User: What is the target, and where does the binder sit on it?

Expert: The target is a GyrI-like small molecule binding domain-containing protein from Myxococcota, possibly just one domain of it. The site is a stretch of strands and loops, rich in arginine, with an exposed strand edge bearing hydrophobic side chains. All the structures and binding effects described here come from prediction, with no laboratory measurement behind them.

User: The target sequence is: MPMADEITQQHLQRARVRGAPSTIPGAAGLVGTYDYEEVQRPTRRALSVDLGHDFTMSELRAARDKLAQHAAKQKLEVLEQALIVLHADPMEDPPHEWTWTLVLPVSGRARADEDAGISVTRIRGGAYIETLTTKGFKDLYNLYTYVLGRLLPSHKQMLTRPEIYHRVVDGLENDNPGKCSVAVFVPFYLTLRAPTKLVTREEMG

The starting design, a 74-residue minibinder, is: MEVSREGNETILRIEEDGFRFVFRIMEFDGYFYVDGEDVTDDEDRTDADSLAAHAKKIKLIEKIQELLVALSRR

Co-folded model of the target and the binder:
Amino acid sequence: MPMADEITQQHLQRARVRGAPSTIPGAAGLVGTYDYEEVQRPTRRALSVDLGHDFTMSELRAARDKLAQHAAKQKLEVLEQALIVLHADPMEDPPHEWTWTLVLPVSGRARADEDAGISVTRIRGGAYIETLTTKGFKDLYNLYTYVLGRLLPSHKQMLTRPEIYHRVVDGLENDNPGKCSVAVFVPFYLTLRAPTKLVTREEMG
Amino acid sequence: MEVSREGNETILRIEEDGFRFVFRIMEFDGYFYVDGEDVTDDEDRTDADSLAAHAKKIKLIEKIQELLVALSRR
């Protein structure tokens, strides 16, 4: 007879990270705030594998291991921990259309392996808002709402591409996607105020 | 340097020191929005090359910003 803890662990092993509003939908003024930093990142080559529309923490770890094994087989240098990529603008795209990939930044002559579902891609360099949640993947919608709905607009900035990067900085080995810390990198345009053009009466005339 | 237009964006394609960059510039609501991408396609590229390209891109962005300010002052 399974104990209550064993049943709970079975449910946690099935818990999926997916596109969905977490707990507080709506207006940017109703969400909390997150500490953030503007960072610049170089463009890097990466091995990539699809995670689909949703994934479990176990599937994420398996994808991580798969990419690491292929990088080792190809004698590539691994540059940093793998990143999870959301391929969507979470403020514009309906959550059921969100897709995810896992990308492993590498140096060297990376090659795709179609039979293994591994492609070669680039992690796009540029300006990012880096921020962190300690409340796991279920907090991501609130984080996106803050960054995209409040932070960037207040600085006259906007998302450059629907490619938001995530790093599980703690708790990757936990089957509960709510029990991890996730660093998030949101790409944005650099902004410069355009001077107001002076228009004289003669020019209007 | 190659300059073109794509809708509301001005596209600058710049090659420097063996690196290739694409910069996208648009003006919206009183602001210029600038995004630069390192599009160098070199299979043997090291991470040191990626960092060098990044540093070059930042300097190019600074030059682009100076040009935008100069053109705006007339």
């Amino acid at each position: 007879m399974p104990m209550a803890d064993e049943i709970t662990q079975q449910h946690l092993q099935r818990a999926r990270v997916r596109g969905a509003p977490s707990t507080i939908p709506g207006a940017a003024g109703l969400v909390g705030t997150y500490d953030y930093e503007e960072v610049q990142r170089p463009t890097r080559r990466a091995l990539s594998v699809d995670l689909g529309h949703d994934f479990t923490m176990s599937e994420l770890r398996a994808a991580r291991d798969k990419l690491a094994q292929h990088a080792a087989k190809q004698k590539l240098e691994v540059l940093e921990q793998a990143l999870i990529v959301l391929h969507a603008d979470p403020m514009e795209d309906p959550p059921h259309e969100w897709t995810w990939t896992l990308v492993l930044p590498v140096s060297g002559r990376a090659r795709a392996d179609e039979d293994a579902g591994i492609s070669v891609t680039r992690i796009r360099g540029g300006a990012y808002i880096e921020t962190l949640t300690t409340k796991g993947f279920k907090d991501l919608y609130n984080l996106y709402t803050y960054v995209l709905g409040r932070l960037l607009p207040s600085h006259k900035q906007m998302l450059t591409r629907p490619e938001i990067y995530h790093r599980v900085v703690d708790g990757l080995e936990n089957d509960n996607p709510g029990k991890c810390s996730v660093a998030v990198f949101v790409p944005f345009y650099l902004t410069l105020r355009a001077p107001t053009k002076l228009v004289t009466r003669e020019e209007m005339g | 340097m190659e300059v073109s237009r794509e809708g509301n964006e001005t596209i600058l394609r710049i090659e420097e020191d063996g690196f290739r960059f694409v910069f996208r510039i648009m003006e919206f609501d009183g602001y210029f929005y600038v995004d630069g991408e390192d599009v160098t396609d070199d299979e043997d590229r090291t991470d040191a090359d990626s960092l060098a390209a990044h540093a070059k891109k930042i300097k190019l962005i600074e030059k682009i910003q100076e040009l935008l300010v100069a053109l705006s002052r007339r």

How do they meet?

Expert: The binder's fourth strand and the turn before it pair with the target's backbone at Leu190, Leu192 and Ala194. Acidic binder residues meet target Arg44, Arg109, Arg122 and Arg124, while the binder's helix runs from target Pro42 to Pro195. Every mutation is in the binder, and each mutant is compared with the parent, the best design so far.

User: What does Asp38Ser do?

Expert: Asp38, in the fourth strand, only grazes target Thr43 and Arg122. The mutant ranks far worse, and the prediction cannot place it reliably. Such light contacts do not explain so large a loss.

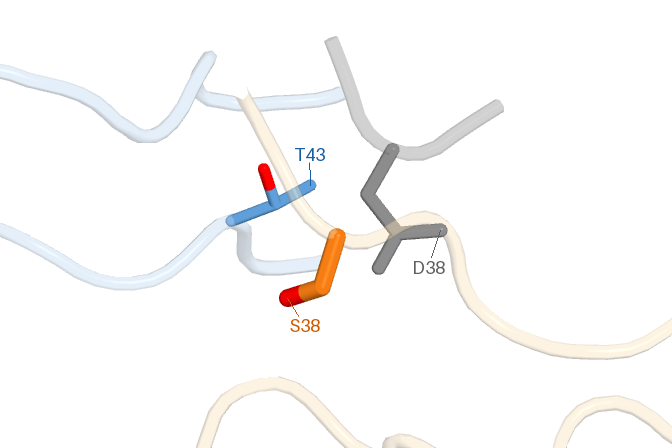
Asp38Ser beside target Thr43, with the old side chain gray, the new one orange and target residues blue. Here and below, any dashes link polar atoms that lie close in one sampled model; the text goes by what most predictions agree on, which may be fewer bonds.

User: And Leu51Gln?

Expert: Leu51, in the helix, rests against target Pro42. Computed binding is essentially unchanged, so the parent stays. Gln51 still meets Pro42, suggesting that this contact does not require a hydrophobic side chain.

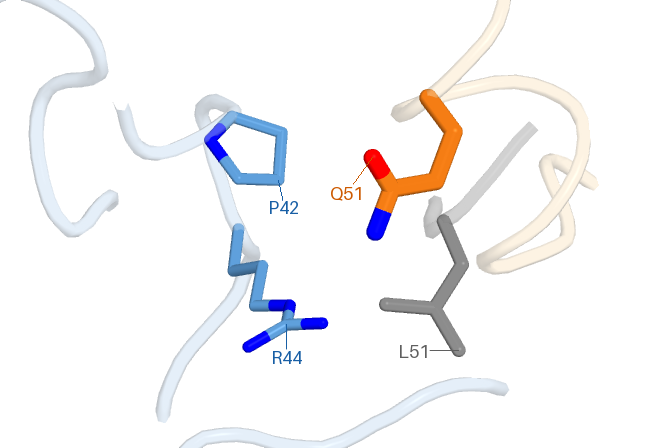
Leu51Gln beside target Pro42 and Arg44.

User: What about Glu43Met + Arg45Met + Ile61Phe?

Expert: Loop residue Glu43 forms a salt bridge with target Arg109 and a backbone hydrogen bond with target Arg45. The binder's own Arg45 skims the surface, and helix residue Ile61 contacts target Leu190. This mutant comes out behind in the prediction. Met43 keeps the backbone bond and Phe61 still meets Leu190, but the Arg109 bridge goes, as does one from binder Glu37 to target Arg122. Lost charge pairing is a plausible cause, though no mutation is isolated.

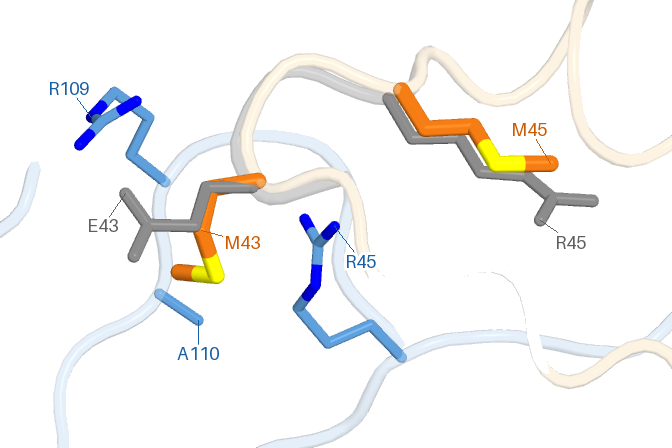
Glu43Met + Arg45Met with target Arg45, Arg109 and Ala110.

User: How does Asp35Ala fare?

Expert: Asp35, in the fourth strand, lies against target Thr160 and Tyr189. Computed binding goes down sharply. Ala35 reaches only Tyr189, so reduced packing may contribute, as may removing a negative charge from beside a basic surface.

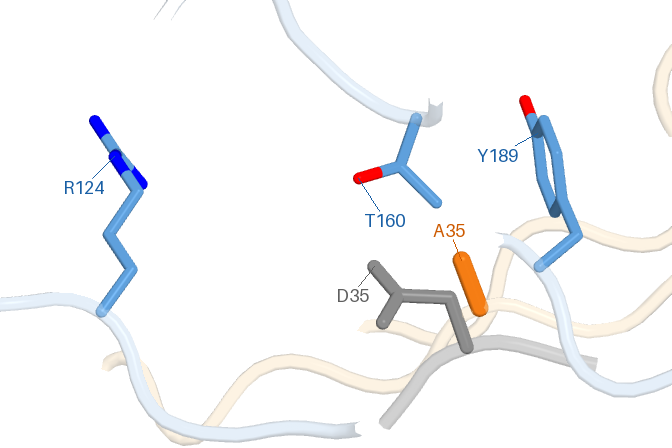
Asp35Ala with target Arg124, Thr160 and Tyr189.

User: What happens with Tyr31Gln + Glu37Thr + Asp47Trp?

Expert: In the fourth strand, Tyr31 contacts target Lys156 and Thr191 and hydrogen-bonds to Arg193, while Glu37 pairs with target Arg122 and Arg124. Asp47, in the helix, pairs with target Arg44. The mutant is predicted to bind far worse and has no dependable placement. Losing an aromatic ring and both acids probably removes too much, but their shares cannot be separated.

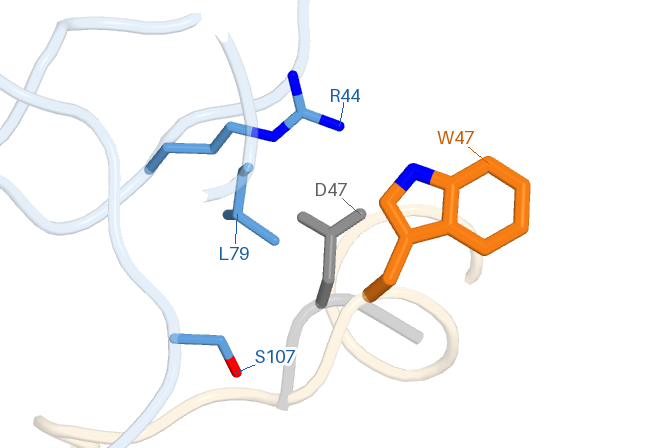
Asp47Trp laid onto the parent's pose, with target Arg44, Leu79 and Ser107.

User: And Asp35Asn + Asp38Glu + His54Gln?

Expert: Asp35 touches target Thr160 and Tyr189, and Asp38 brushes target Thr43. Helix residue His54 covers target Gln40, Arg41 and Pro42, hydrogen-bonding to the Arg41 backbone. The combination ranks far worse, leaving the binding geometry uncertain. It alters positions 35 and 38, both already sensitive alone, so it says little about position 54.

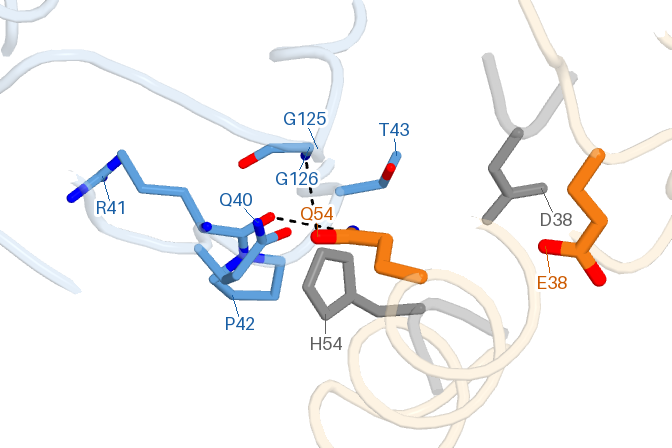
His54Gln + Asp38Glu with target Gln40, Arg41, Pro42 and Thr43.

User: What about Val34Ile + Asp38Tyr?

Expert: Val34 pairs backbone to backbone with target Leu190, and Asp38 lightly touches target Thr43 and Arg122. The mutant comes out far behind, with no trustworthy predicted complex. Isoleucine can in principle make the same backbone bond, which casts suspicion on replacing Asp38, although extra bulk at position 34 could also matter.

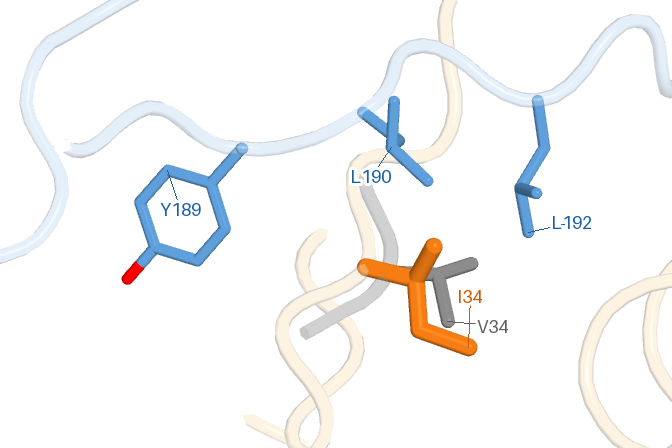
Val34Ile with target Tyr189, Leu190 and Leu192.

User: What does Gly30Tyr do?

Expert: Gly30, in the turn before the fourth strand, shares a backbone hydrogen bond with target Ala194. The modelled interface deteriorates severely, and no clear docking remains. Glycine allows backbone angles that are costly for other residues, so tyrosine may distort the turn or simply lack room.

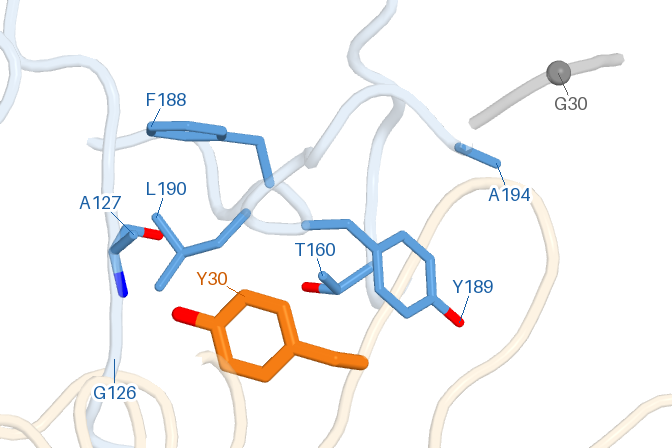
Gly30Tyr laid onto the parent's pose, with target residues including Tyr189, Leu190 and Ala194.

User: And Gln65Met?

Expert: Gln65, in the helix, leans on target Leu192. Computed binding goes up, and this mutant becomes the parent. Met65 keeps that contact, and binder Tyr31 now reaches Leu192 too. A flexible nonpolar side chain probably suits the leucine better than a polar amide does.

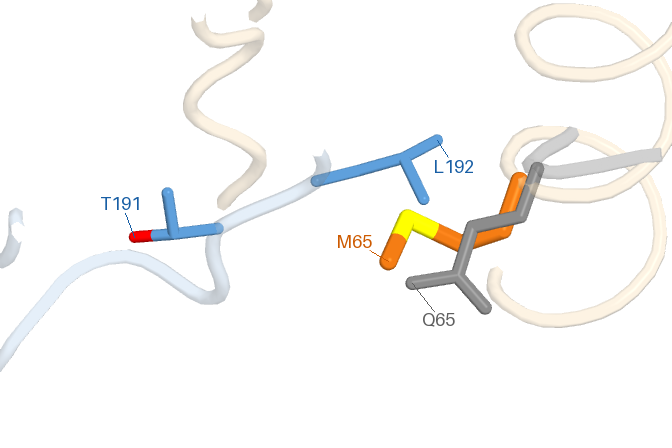
Gln65Met with target Thr191 and Leu192.

User: How does Asp47Gln + Arg73Leu compare?

Expert: Asp47 forms a salt bridge with target Arg44, touches Leu79 and hydrogen-bonds through its backbone to Ser107. Binder Arg73, at the helix end, has no lasting target contact. The mutant ranks far worse and cannot be placed with any certainty. Loss of the Asp47 charge is the likelier cause, though the pairing leaves that unproven.

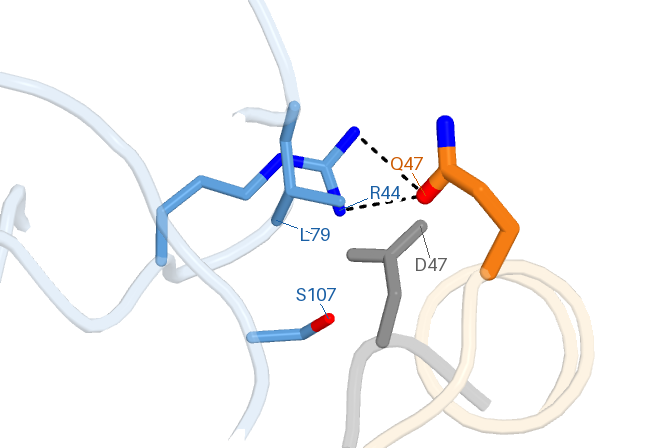
Asp47Gln with target Arg44, Leu79 and Ser107.

User: What about Arg74Gln?

Expert: Arg74, the binder's terminal residue, just reaches target Pro195 and Thr196. The prediction puts the mutant about level with the parent, which is kept. Gln74 makes no persistent contact, suggesting that this tip contributes little.

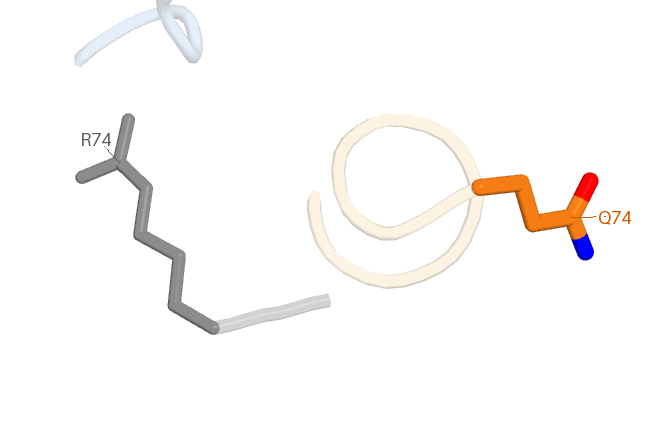
Arg74Gln, with the parent laid onto the mutant's pose.

User: And Phe32Gly + Leu71Phe?

Expert: Phe32, in the fourth strand, pairs with the backbone of target Leu192 and nestles against Leu192, Ala194 and Pro195. Binder Leu71, in the helix, has no regular target partner. Computed binding goes down steeply, with no reliable arrangement. Glycine removes the ring and favors strands poorly, which could undo the pairing, but Phe71 may contribute too.

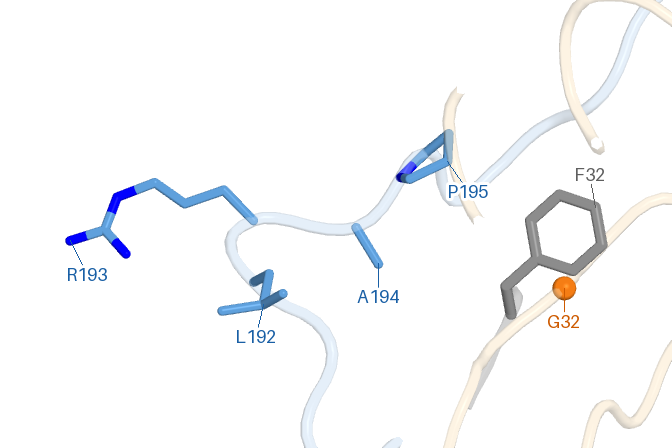
Phe32Gly with target Leu192, Arg193, Ala194 and Pro195.

User: What happens with Glu9Arg + Val39Leu + Asp47Leu?

Expert: Glu9, in the second strand, hydrogen-bonds to target Tyr189, loop residue Val39 grazes target Arg122, and Asp47 pairs with target Arg44. The mutant is predicted to bind far worse, and its position is unresolved. Removing acids and adding an arginine plausibly works against this positively charged site.

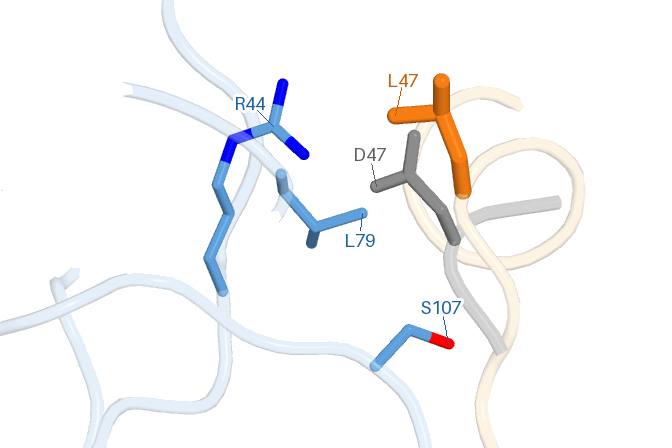
Asp47Leu with target Arg44, Leu79 and Ser107.

User: How about Asp44Ser + Arg45Tyr?

Expert: In this parent's loop, Asp44 lies against target Arg109, while binder Arg45 contacts target Arg45 and shares a backbone hydrogen bond with target Gly108. The modelled interface deteriorates. Both new residues only skim the target, and binder Glu37 loses its bridge to target Arg122. The loop probably sits less snugly.

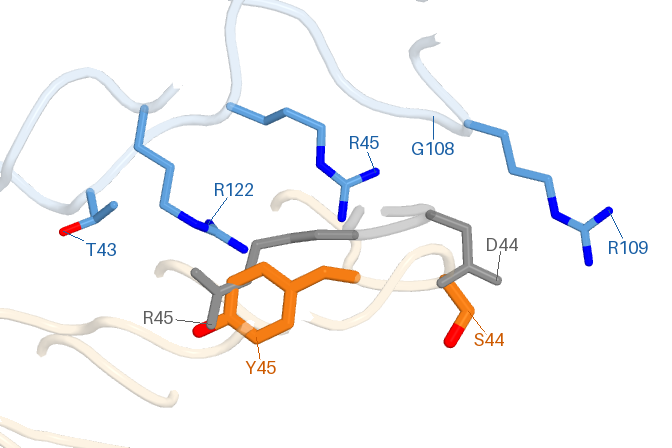
Asp44Ser + Arg45Tyr with target Arg45, Gly108, Arg109 and Arg122.

User: And Glu37Arg + Asp42Asn + Arg73Pro?

Expert: Glu37 bridges target Arg122 and Arg124, the backbone of loop residue Asp42 bonds to target Arg45, and Arg73 has no steady partner. This mutant comes out far behind in the prediction, without a credible docking. Arg37 would face like charges, making repulsion a reasonable guess, and proline could also disturb the helix end.

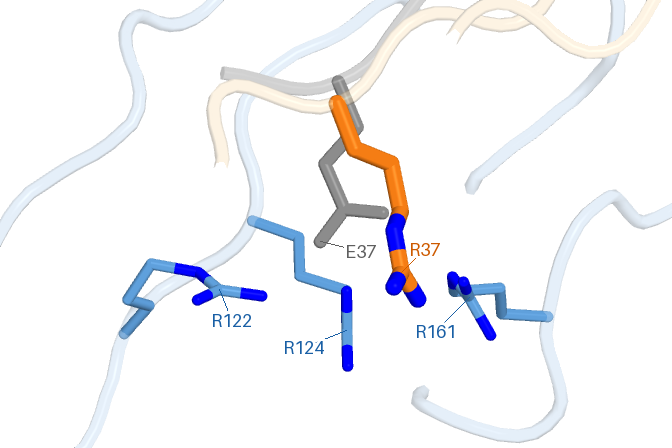
Glu37Arg laid onto the parent's pose, with target Arg122, Arg124 and Arg161.

User: What does Glu9Phe + Ala52Arg + His54Leu do?

Expert: Glu9 hydrogen-bonds to target Tyr189. In the helix, Ala52 makes no lasting contact, and His54 covers target Gln40, Arg41 and Pro42. The mutant ranks better and becomes the parent. Phe9 lies against Tyr189, Leu54 covers the same patch as the histidine, and Arg52 finds no steady partner. Nonpolar packing may outweigh a few contacts lost elsewhere, but no single mutation can take the credit.

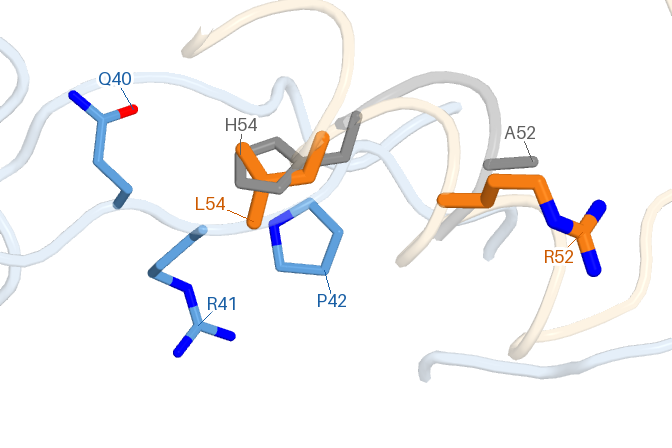
His54Leu + Ala52Arg with target Gln40, Arg41 and Pro42.

User: What about Asp35Asn alone?

Expert: In this parent, Asp35 touches target Thr160 and Tyr189 and also forms a salt bridge with target Arg161. Computed binding goes down. Asn35 keeps the packing but loses the bridge, and binder Glu37 loses its own to target Arg122. Since asparagine is nearly the same size as aspartate, the charge appears to matter.

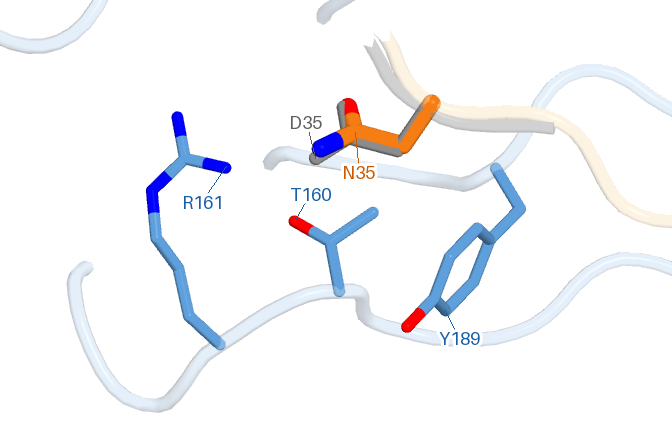
Asp35Asn with target Thr160, Arg161 and Tyr189.

User: And Leu51Gln + Ile61Thr?

Expert: In the helix, Leu51 rests on target Pro42 and Ile61 on target Leu190. The mutant is predicted to bind better and becomes the parent. Gln51 only brushes target Pro42 and Arg44, and Thr61 hardly reaches Leu190, so the contacts do not explain the gain. Leu51Gln alone is neutral in an earlier parent, which hints at Thr61 or the combination without settling it.

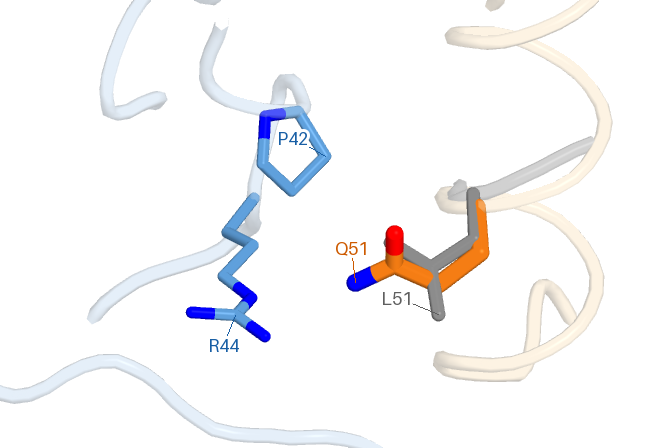
Leu51Gln with target Pro42 and Arg44.

User: Which design is best overall?

Expert: The one carrying Glu9Phe + Leu51Gln + Ala52Arg + His54Leu + Ile61Thr + Gln65Met. It ranks far better than the start, and its interface is predicted with confidence.

Its sequence is: MEVSREGNFTILRIEEDGFRFVFRIMEFDGYFYVDGEDVTDDEDRTDADSQRALAKKIKLTEKIMELLVALSRR

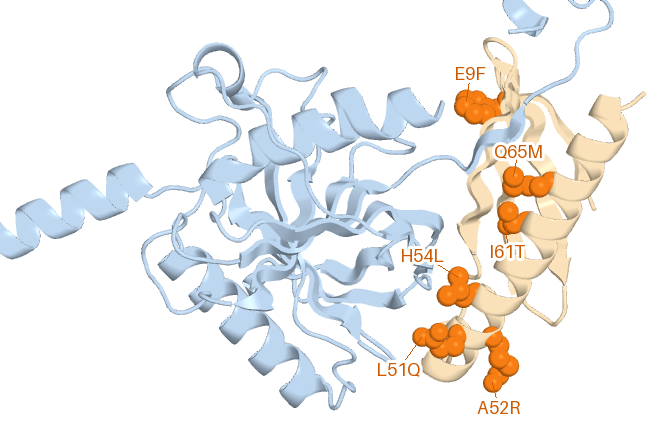
The whole final complex, with the target pale blue, the binder pale orange and side chains that differ from the start as orange spheres.

User: So what does this target want from a binder?

Expert: The predictions favor a strand paired along target Leu190 to Ala194, entered through binder Gly30 and carrying aromatic side chains at 31 to 33. They also favor acids facing the target's arginines: binder Asp35 at Arg161, Glu37 at Arg122 and Arg124, Glu43 and Asp44 at Arg109, and Asp47 at Arg44. Among these acids, only Asp35 is tested alone.

Around that core, methionine is favored at binder position 65, against target Leu192. Phe9 and Leu54 are favored as part of a group, and helix positions 51 and 61 accept polar side chains.

The predictions argue against neutralizing or reversing the acids, adding bulk at Gly30, and probably stripping the ring from Phe32. They also favor keeping Asp38, which lies against target Thr43 in the final design and matters more than its faint starting contacts suggest.